# A nanobody against a mycobacterial ABM domain-containing protein

The target is an ABM domain-containing protein from Mycobacteriaceae.

Target sequence: MTVTVILELRFKPDEVAAGRELMGRALQDTRAFDGNVRTDVLVDEDDEAHWLVYEIWETVEHDQAYRAFRAGEGKLTQLPPLLAAPPVKTRYVTSDI

Starting nanobody, numbered sequentially rather than by an antibody scheme: EVQLVESGGGLVQPGGSLRLSCAASGFTLSSYDNSWVRQAPGKGLEWIGEIDRYDTTTYNPSLKSLVTISRDNSKNTLYLQMNSLRAEDTATYYCTASYGGPWFFDPTFGYWGQGTTVTVSS

This is the structural model for those sequences.
């Protein structure tokens, strides 16, 4: 069963350009990672520093493997200094509405 | 009043086992993603694994065969079982609660305990 994950990022206002450059590179790995169905970056029209990274993974196990990658070899040590607030990651289920 | 308090650290022989506990107060631990992180002397932070708020457990692949993370929601407590300990496992061990997951972990985000020290030595 697919897993939908939304990662909310809030950049410091003067770090948005650096954030775009860093995340542009990082998400190439994400989109190529085994089991990534899609990854989109949604930017708040009222606040260019406020992003949602929208991810769909084939299974929970694929998401787990990706998270382990980002906690280890794929760690983004340059990302935390660019953020104004803690990131928030939320998992969603698809509604039949 | 929010606290995370680690316990169970100490001196252990190589090859031994140890279970660390992390008691949360002032909030519901299972409403967050809960991680164990360690820092060896002179080194950076190393993620051990997590049990997230959806009850999914994920481990650092380098440590997967040596560790088990569990959470007892009725006691609001997170556990780390470590086996086959080696000198390189000597570190301060922290528990955390956050919503960010392992995309990155940084001590300035989320709730962190004070740490408990594990020394693996003959």
């Amino acid at each position: 069963m697919t897993v939908t994950v939304i990662l909310e990022l809030r950049f410091k206002p003067d770090e948005v350009a650096a954030g775009r450059e860093l995340m542009g590179r990082a998400l190439q790995d994400t989109r190529a990672f085994d089991g990534n169905v899609r990854t989109d970056v949604l930017v708040d029209e009222d606040d260019e520093a406020h992003w949602l990274v929208y991810e769909i993974w084939e299974t929970v196990e694929h998401d787990q493997a990706y998270r382990a990658f980002r906690a280890g070899e794929g760690k983004l040590t340059q990302l935390p200094p660019l953020l104004a607030a803690p990131p928030v990651k939320t998992r969603y289920v698809t509604s039949d509405i | 009043e929010v606290q995370l308090v680690e316990s169970g650290g100490g001196l252990v022989q190589p090859g031994g086992s140890l279970r660390l506990s992390c008691a949360a107060s002032g909030f519901t631990l299972s409403s967050y993603d809960n991680s164990w992180v360690r820092q060896a002397p002179g080194k950076g932070l190393e993620w051990i694994g997590e049990i997230d708020r959806y009850d999914t457990t994920t481990y650092n692949p380098s440590l997967k065969s040596l560790v088990t993370i569990s959470r007892d929601n009725s006691k609001n407590t997170l556990y780390l079982q470590m086996n086959s300990l080696r000198a390189e496992d000597t570190a301060t061990y922290y528990c955390t609660a956050s919503y960010g997951g392992p995309w990155f972990f940084d001590p300035t985000f989320g709730y962190w305990g004070q740490g408990t020290t594990v020394t693996v030595s003959s």

All structures and binding outcomes described here are computed predictions, and none has been measured.

## The aromatic residues of CDR2 and CDR3

The first candidate, Y54E+G100M+P102Y+F104K, is predicted to bind far more weakly than the starting nanobody, which remains the template, the best design so far. No reliable pose emerges for the candidate. In the template, Y54 hydrogen-bonds to the backbone of target R91, G100 grazes the target, P102 rests against target R67 and A71, and F104 lies among target L79, P80, L83 and P87. A lysine is plausibly costly in that nonpolar patch, but its effect is not isolated.

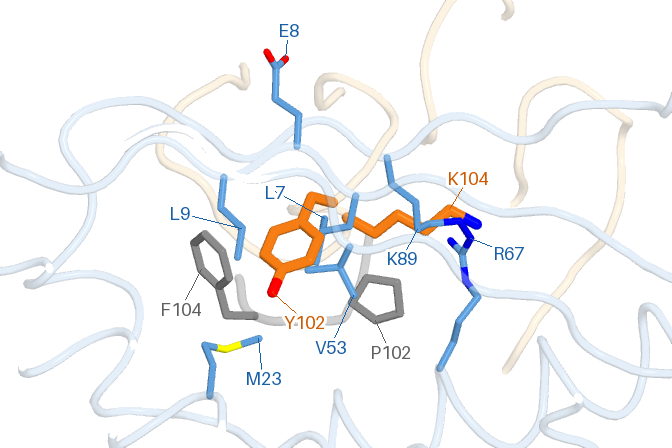
F104K and P102Y laid onto the template's pose near target L7, L9, M23 and R67, with old side chains gray, new ones orange and target residues blue. These views use one predicted model apiece and draw its polar contacts as dashes; the text follows the consensus of the predictions, so the two can differ.

With Y54E+F109Q, predicted affinity decreases sharply, and again the complex cannot be modelled with confidence. The template's F109, in CDR3, covers target P80, L83, A85, P86 and P87, a nonpolar surface poorly suited to a glutamine amide. Glutamate at binder position 54 could in principle pair with target R91, but any such attraction evidently fails to make up for the two lost rings.

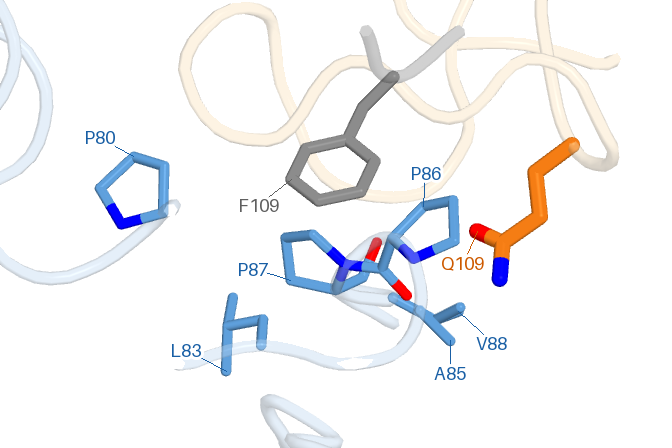
F109Q laid onto the template's pose beside target P80, L83, A85, P86 and P87.

P102W+W103F leaves predicted affinity about the same, so the template is kept. The original W103 reaches target L7, M23, L27, Y66 and L76. In the candidate, W102 meets target L7, Y66 and R70, while F103 settles against target L79 and P87, and binder F104 loses touch with L79. The loop appears to redistribute its rings over the hydrophobic surface without a net gain.

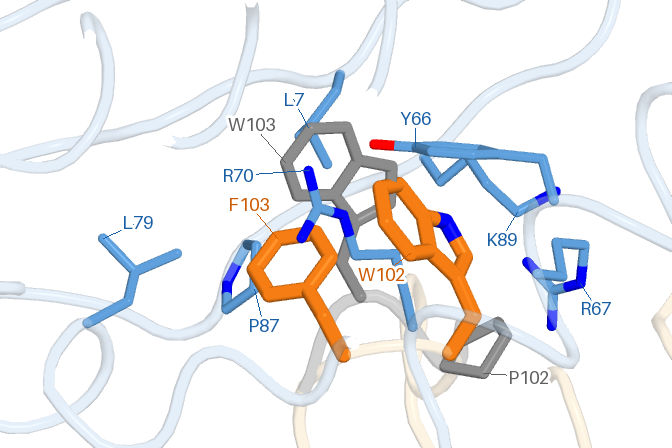
P102W and W103F with target L7, Y66, R70, L79 and P87.

The single substitution Y54F brings a large decrease in predicted affinity and leaves the pose uncertain. Phenylalanine retains the ring that lies against target R91 but lacks the hydroxyl that bonds to that residue's backbone. Since nothing else changes, this hydrogen bond is probably an important anchor for CDR2, and its loss may have contributed in both Y54E candidates.

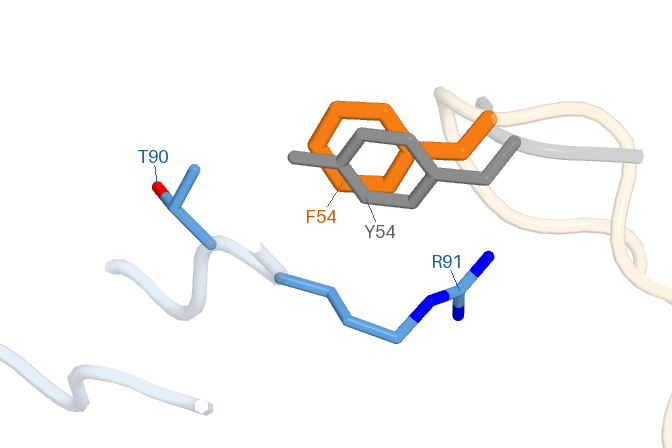
Y54F beside target T90 and R91.

## Around target Q64, R91 and the neighbouring strand

T56D is predicted to bind more tightly and becomes the template. The threonine touches target Q64 and hydrogen-bonds to target R91, whereas the aspartate forms a salt bridge with R91. Pairing a carboxylate with the positive guanidinium group likely explains the gain, which comes even though framework residue P61 loses its contact with target A68.

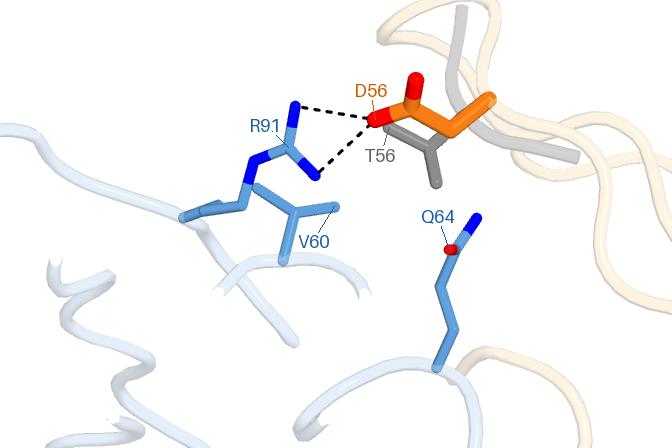
T56D with target V60, Q64 and R91.

Predicted affinity increases with T57Q+Y99L, and both substitutions are carried forward. Binder residue 57 still bonds to target Q64 through its backbone. Residue 99 still leans on target V88 and shares a main-chain hydrogen bond with target K89. Backbone bonds can survive a change of side chain, but these unchanged contacts do not explain the improvement or show which substitution supplies it.

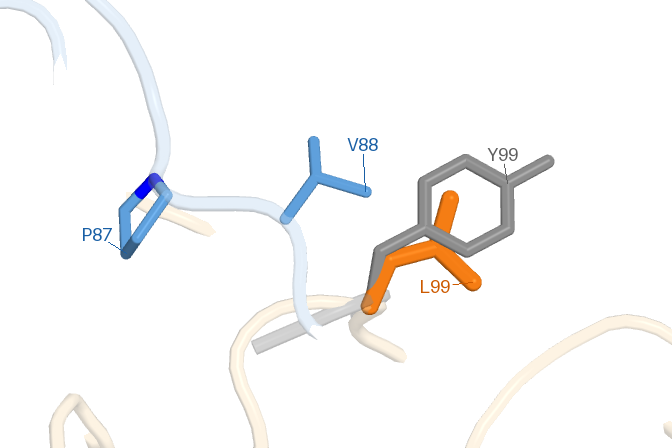
Y99L next to target P87 and V88.

The candidate T58L+F104L is predicted to bind more weakly and is set aside. L58 touches target Q64 and R67 but cannot reproduce the threonine's hydrogen bond to Q64. Binder Q57 also loses its bond to Q64, and binder P102 parts from R67. Meanwhile, L104 keeps no stable hold on the nonpolar patch that F104 occupies. Either the polar losses or the reduced packing could be responsible.

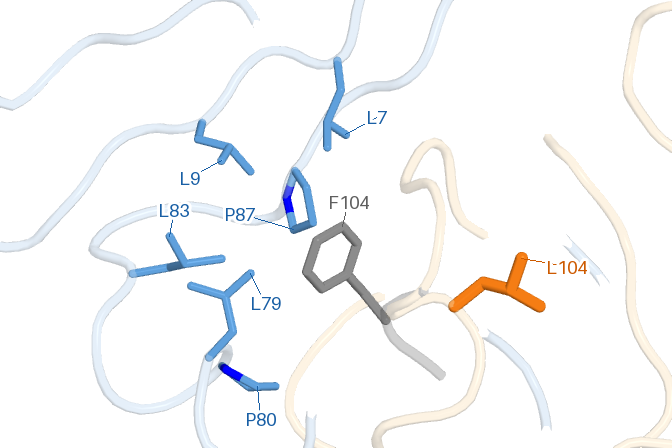
F104L with target L7, L9, L79, P80, L83 and P87.

## CDR3 and the surface around target P87

For G100F+W103F+F104V+F105L, predicted affinity increases, and all four substitutions enter the template. Where glycine offers almost no contact, F100 lays a ring against target P86 and P87. F103 keeps the tryptophan's current contacts with target L7, R70 and L76, giving up Y66 and adding L79 and P87. The smaller V104 retains target P80 and P87, while L105 only brushes target A71 and K75. A salt bridge from binder D52 to target R67 is lost. Aromatic rings stack well on proline, which makes F100 a plausible contributor, although this candidate cannot apportion the credit.

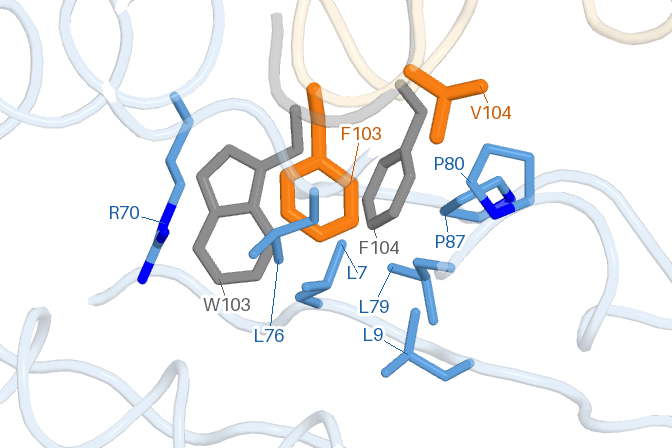
W103F and F104V among target L7, R70, L76, L79, P80 and P87.

F100L is predicted to bind much more weakly than this new template. Leucine reaches target P87 but not P86. The effects also spread along the loop: binder F103 loses target L79 and P87, and binder F109 trades target A85 for P87. Hydrophobicity alone seems insufficient at position 100, where the flat ring may both cover the prolines and help seat its neighbours.

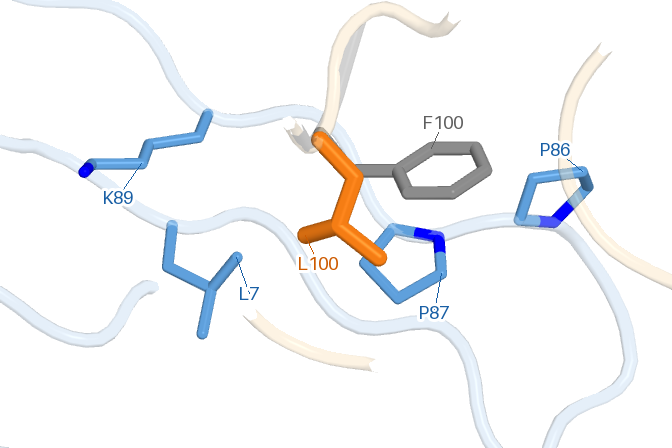
F100L with target L7, P86, P87 and K89.

With Y54I+F100S+F103Y+V104I, predicted affinity decreases steeply. I54 scarcely reaches target R91 and makes no bond to its backbone. S100 gives up target P86 but bonds to the backbone of target P87. Y103 hydrogen-bonds to target E55 and R67 while leaving L76, L79 and P87, and I104 adds target L79. Salt bridges also appear from binder D33 to target K89 and from binder D52 to target R91. The new polar contacts apparently cannot replace Y54 and F100, perhaps because polar groups must shed water before they pair.

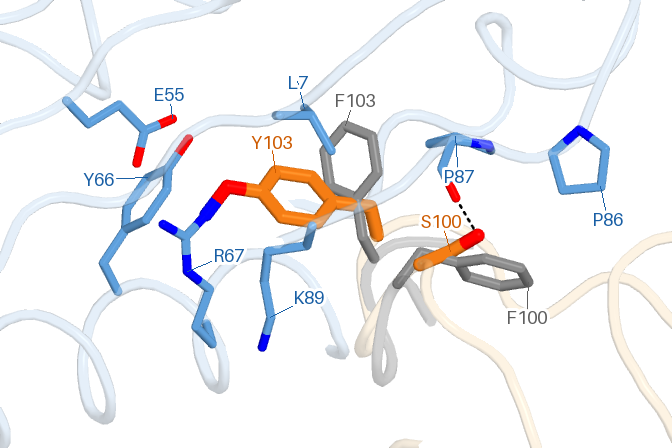
F103Y and F100S with target L7, E55, R67, P86 and P87.

## CDR2 along target K89 to R91

E50Y+R53T+Y54H+Y59N is predicted to bind far more weakly, and it yields no trustworthy pose. In the template, E50 and Y59 make little or no contact, whereas R53 and Y54 bond to the backbone of target K89 and R91, respectively. The shorter threonine and histidine may fail to span those distances. That reading agrees with Y54F, although the other two substitutions could also matter.

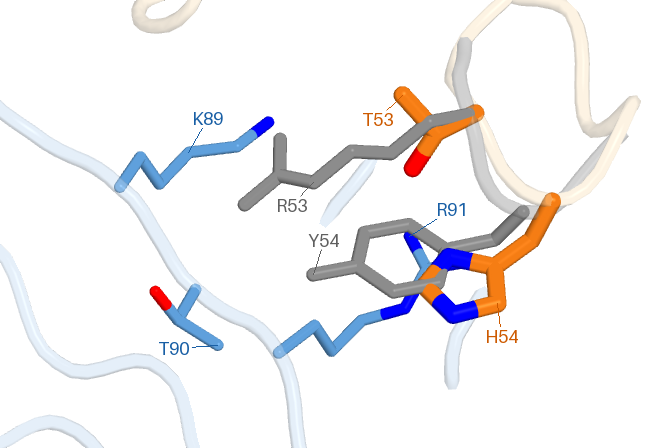
Y54H and R53T beside target K89, T90 and R91.

## The proline-facing residues and the flanks of CDR2

F100G+V104F restores two starting residues, and predicted affinity decreases. F104 reaches target L7, L9, L79 and P87, a broader surface than the valine covers, but G100 loses target P86 and only skims P87 and K89. A ring at binder position 104 does not appear to stand in for one at position 100.

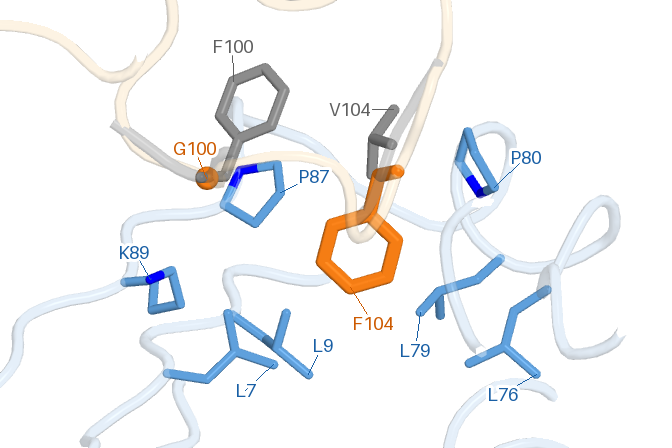
V104F and F100G with target L7, L9, L79, P80, P87 and K89.

The candidate Q57I+F100G is predicted to bind more weakly than the template. I57 preserves the main-chain bond to target Q64, while glycine again leaves the target's P86 and P87 without the ring. Binder L99 and F109 pick up contacts with target V88 and P87, respectively. The missing phenylalanine is the likelier cause of the decline, though it is not isolated.

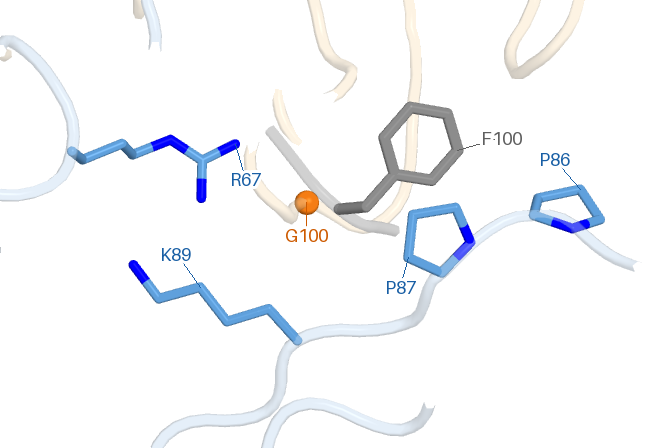
F100G with target R67, P86, P87 and K89.

A large decrease in predicted affinity follows D52W+F100Y. The aspartate lies just within reach of target R91, whereas the bulky W52 presses against target R67, and binder T58 loses its hydrogen bond to target Q64. Y100 keeps target P87 but not P86. The tryptophan may disturb CDR2, the added hydroxyl may displace the ring at position 100, or both.

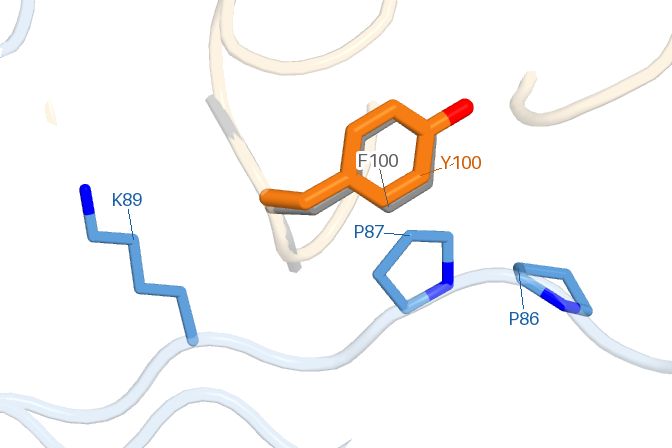
F100Y beside target P86, P87 and K89.

Q57Y is predicted to bind about as tightly as the template, which keeps its glutamine. Like threonine, glutamine and isoleucine before it, tyrosine bonds to target Q64 through the backbone. The side chain at this binder position seems to matter little.

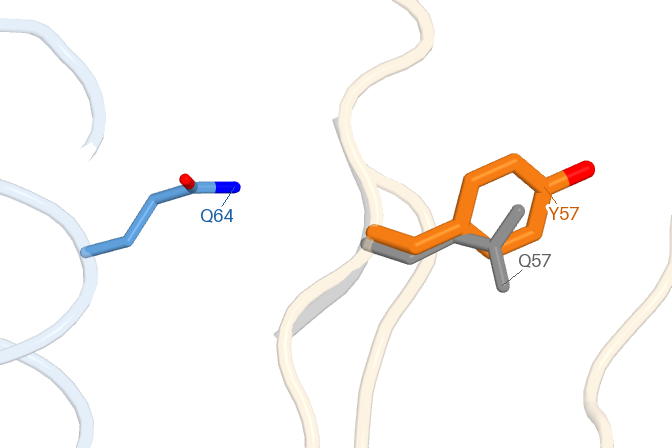
Q57Y next to target Q64.

## The turn and far end of CDR3

With P102D, predicted affinity decreases greatly. The proline rests on target A71, while the aspartate lies against target R70 without forming a salt bridge. Binder F100 loses target P86, and binder V104 loses target P80. Proline is probably not indispensable, since tryptophan is tolerated here alongside W103F in an earlier template. More likely, a poorly paired charge unsettles the loop's nonpolar packing.

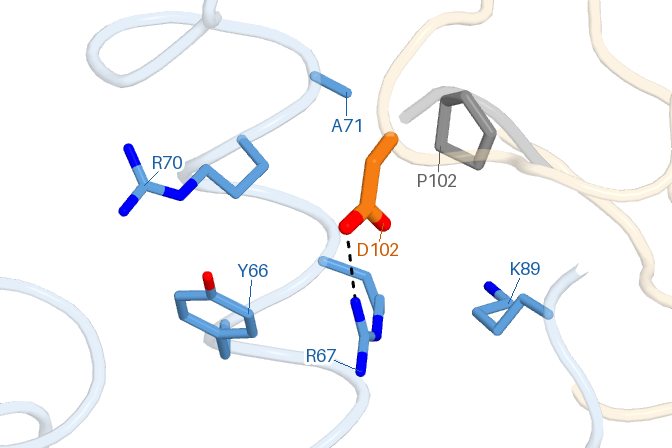
P102D with target Y66, R67, R70 and A71.

F100G+F109W is predicted to bind more weakly, leaving the template unchanged. W109 keeps the phenylalanine's contacts with target P80, L83, A85 and P86, adds A84 and P87, and hydrogen-bonds to the backbone of P80. G100, however, hardly meets the target. The richer contacts at position 109 apparently do not offset the missing ring, and the effect of F109W alone remains unknown.

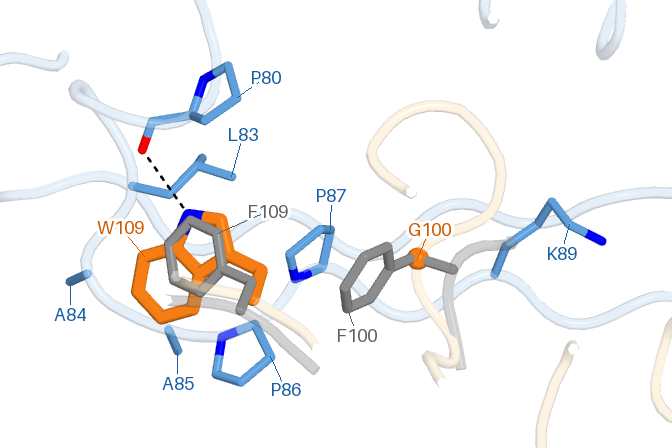
F109W and F100G with target P80, L83, A84, A85, P86 and P87.

## The whole interface

The best design overall carries T56D+T57Q+Y99L+G100F+W103F+F104V+F105L. It is predicted to bind far more tightly than the starting nanobody, and its interface is modelled with confidence.

Final sequence: EVQLVESGGGLVQPGGSLRLSCAASGFTLSSYDNSWVRQAPGKGLEWIGEIDRYDDQTYNPSLKSLVTISRDNSKNTLYLQMNSLRAEDTATYYCTASLFGPFVLDPTFGYWGQGTTVTVSS

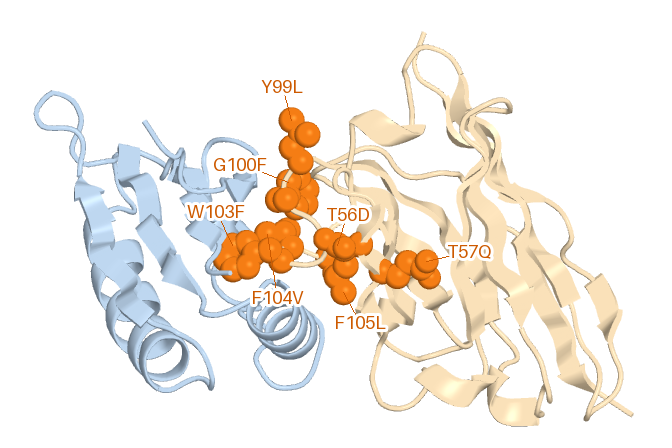
The final complex, with the target pale blue, the binder pale orange and the side chains that differ from the start shown as orange spheres.

In CDR2, the predictions favor precisely placed polar groups. The clearest cases, each isolated by a single substitution, are tyrosine at 54, whose hydroxyl reaches the backbone of target R91, and aspartate at 56, which pairs with that arginine's charge. Binder R53 and T58 add hydrogen bonds to target K89 and Q64, respectively, though neither is tested alone. Binder positions 57 and 99 bond through their backbones and accept more than one kind of side chain.

In CDR3, the predictions favor well-fitted nonpolar residues: phenylalanine at 100 against target P86 and P87, and proline at 102 beside target A71. Support is less direct for F103 among target L7, L76 and L79, for a compact V104 by target P80, and for an aromatic ring at 109 over target P80 to P86.

The changes to avoid, by these predictions, are removing the hydroxyl of Y54, replacing F100 and placing aspartate at 102. Charged or polar residues at 104 and 109, and bulk at 52, are also suspect. Extra contacts elsewhere do not restore predicted affinity in any candidate that gives up Y54 or F100.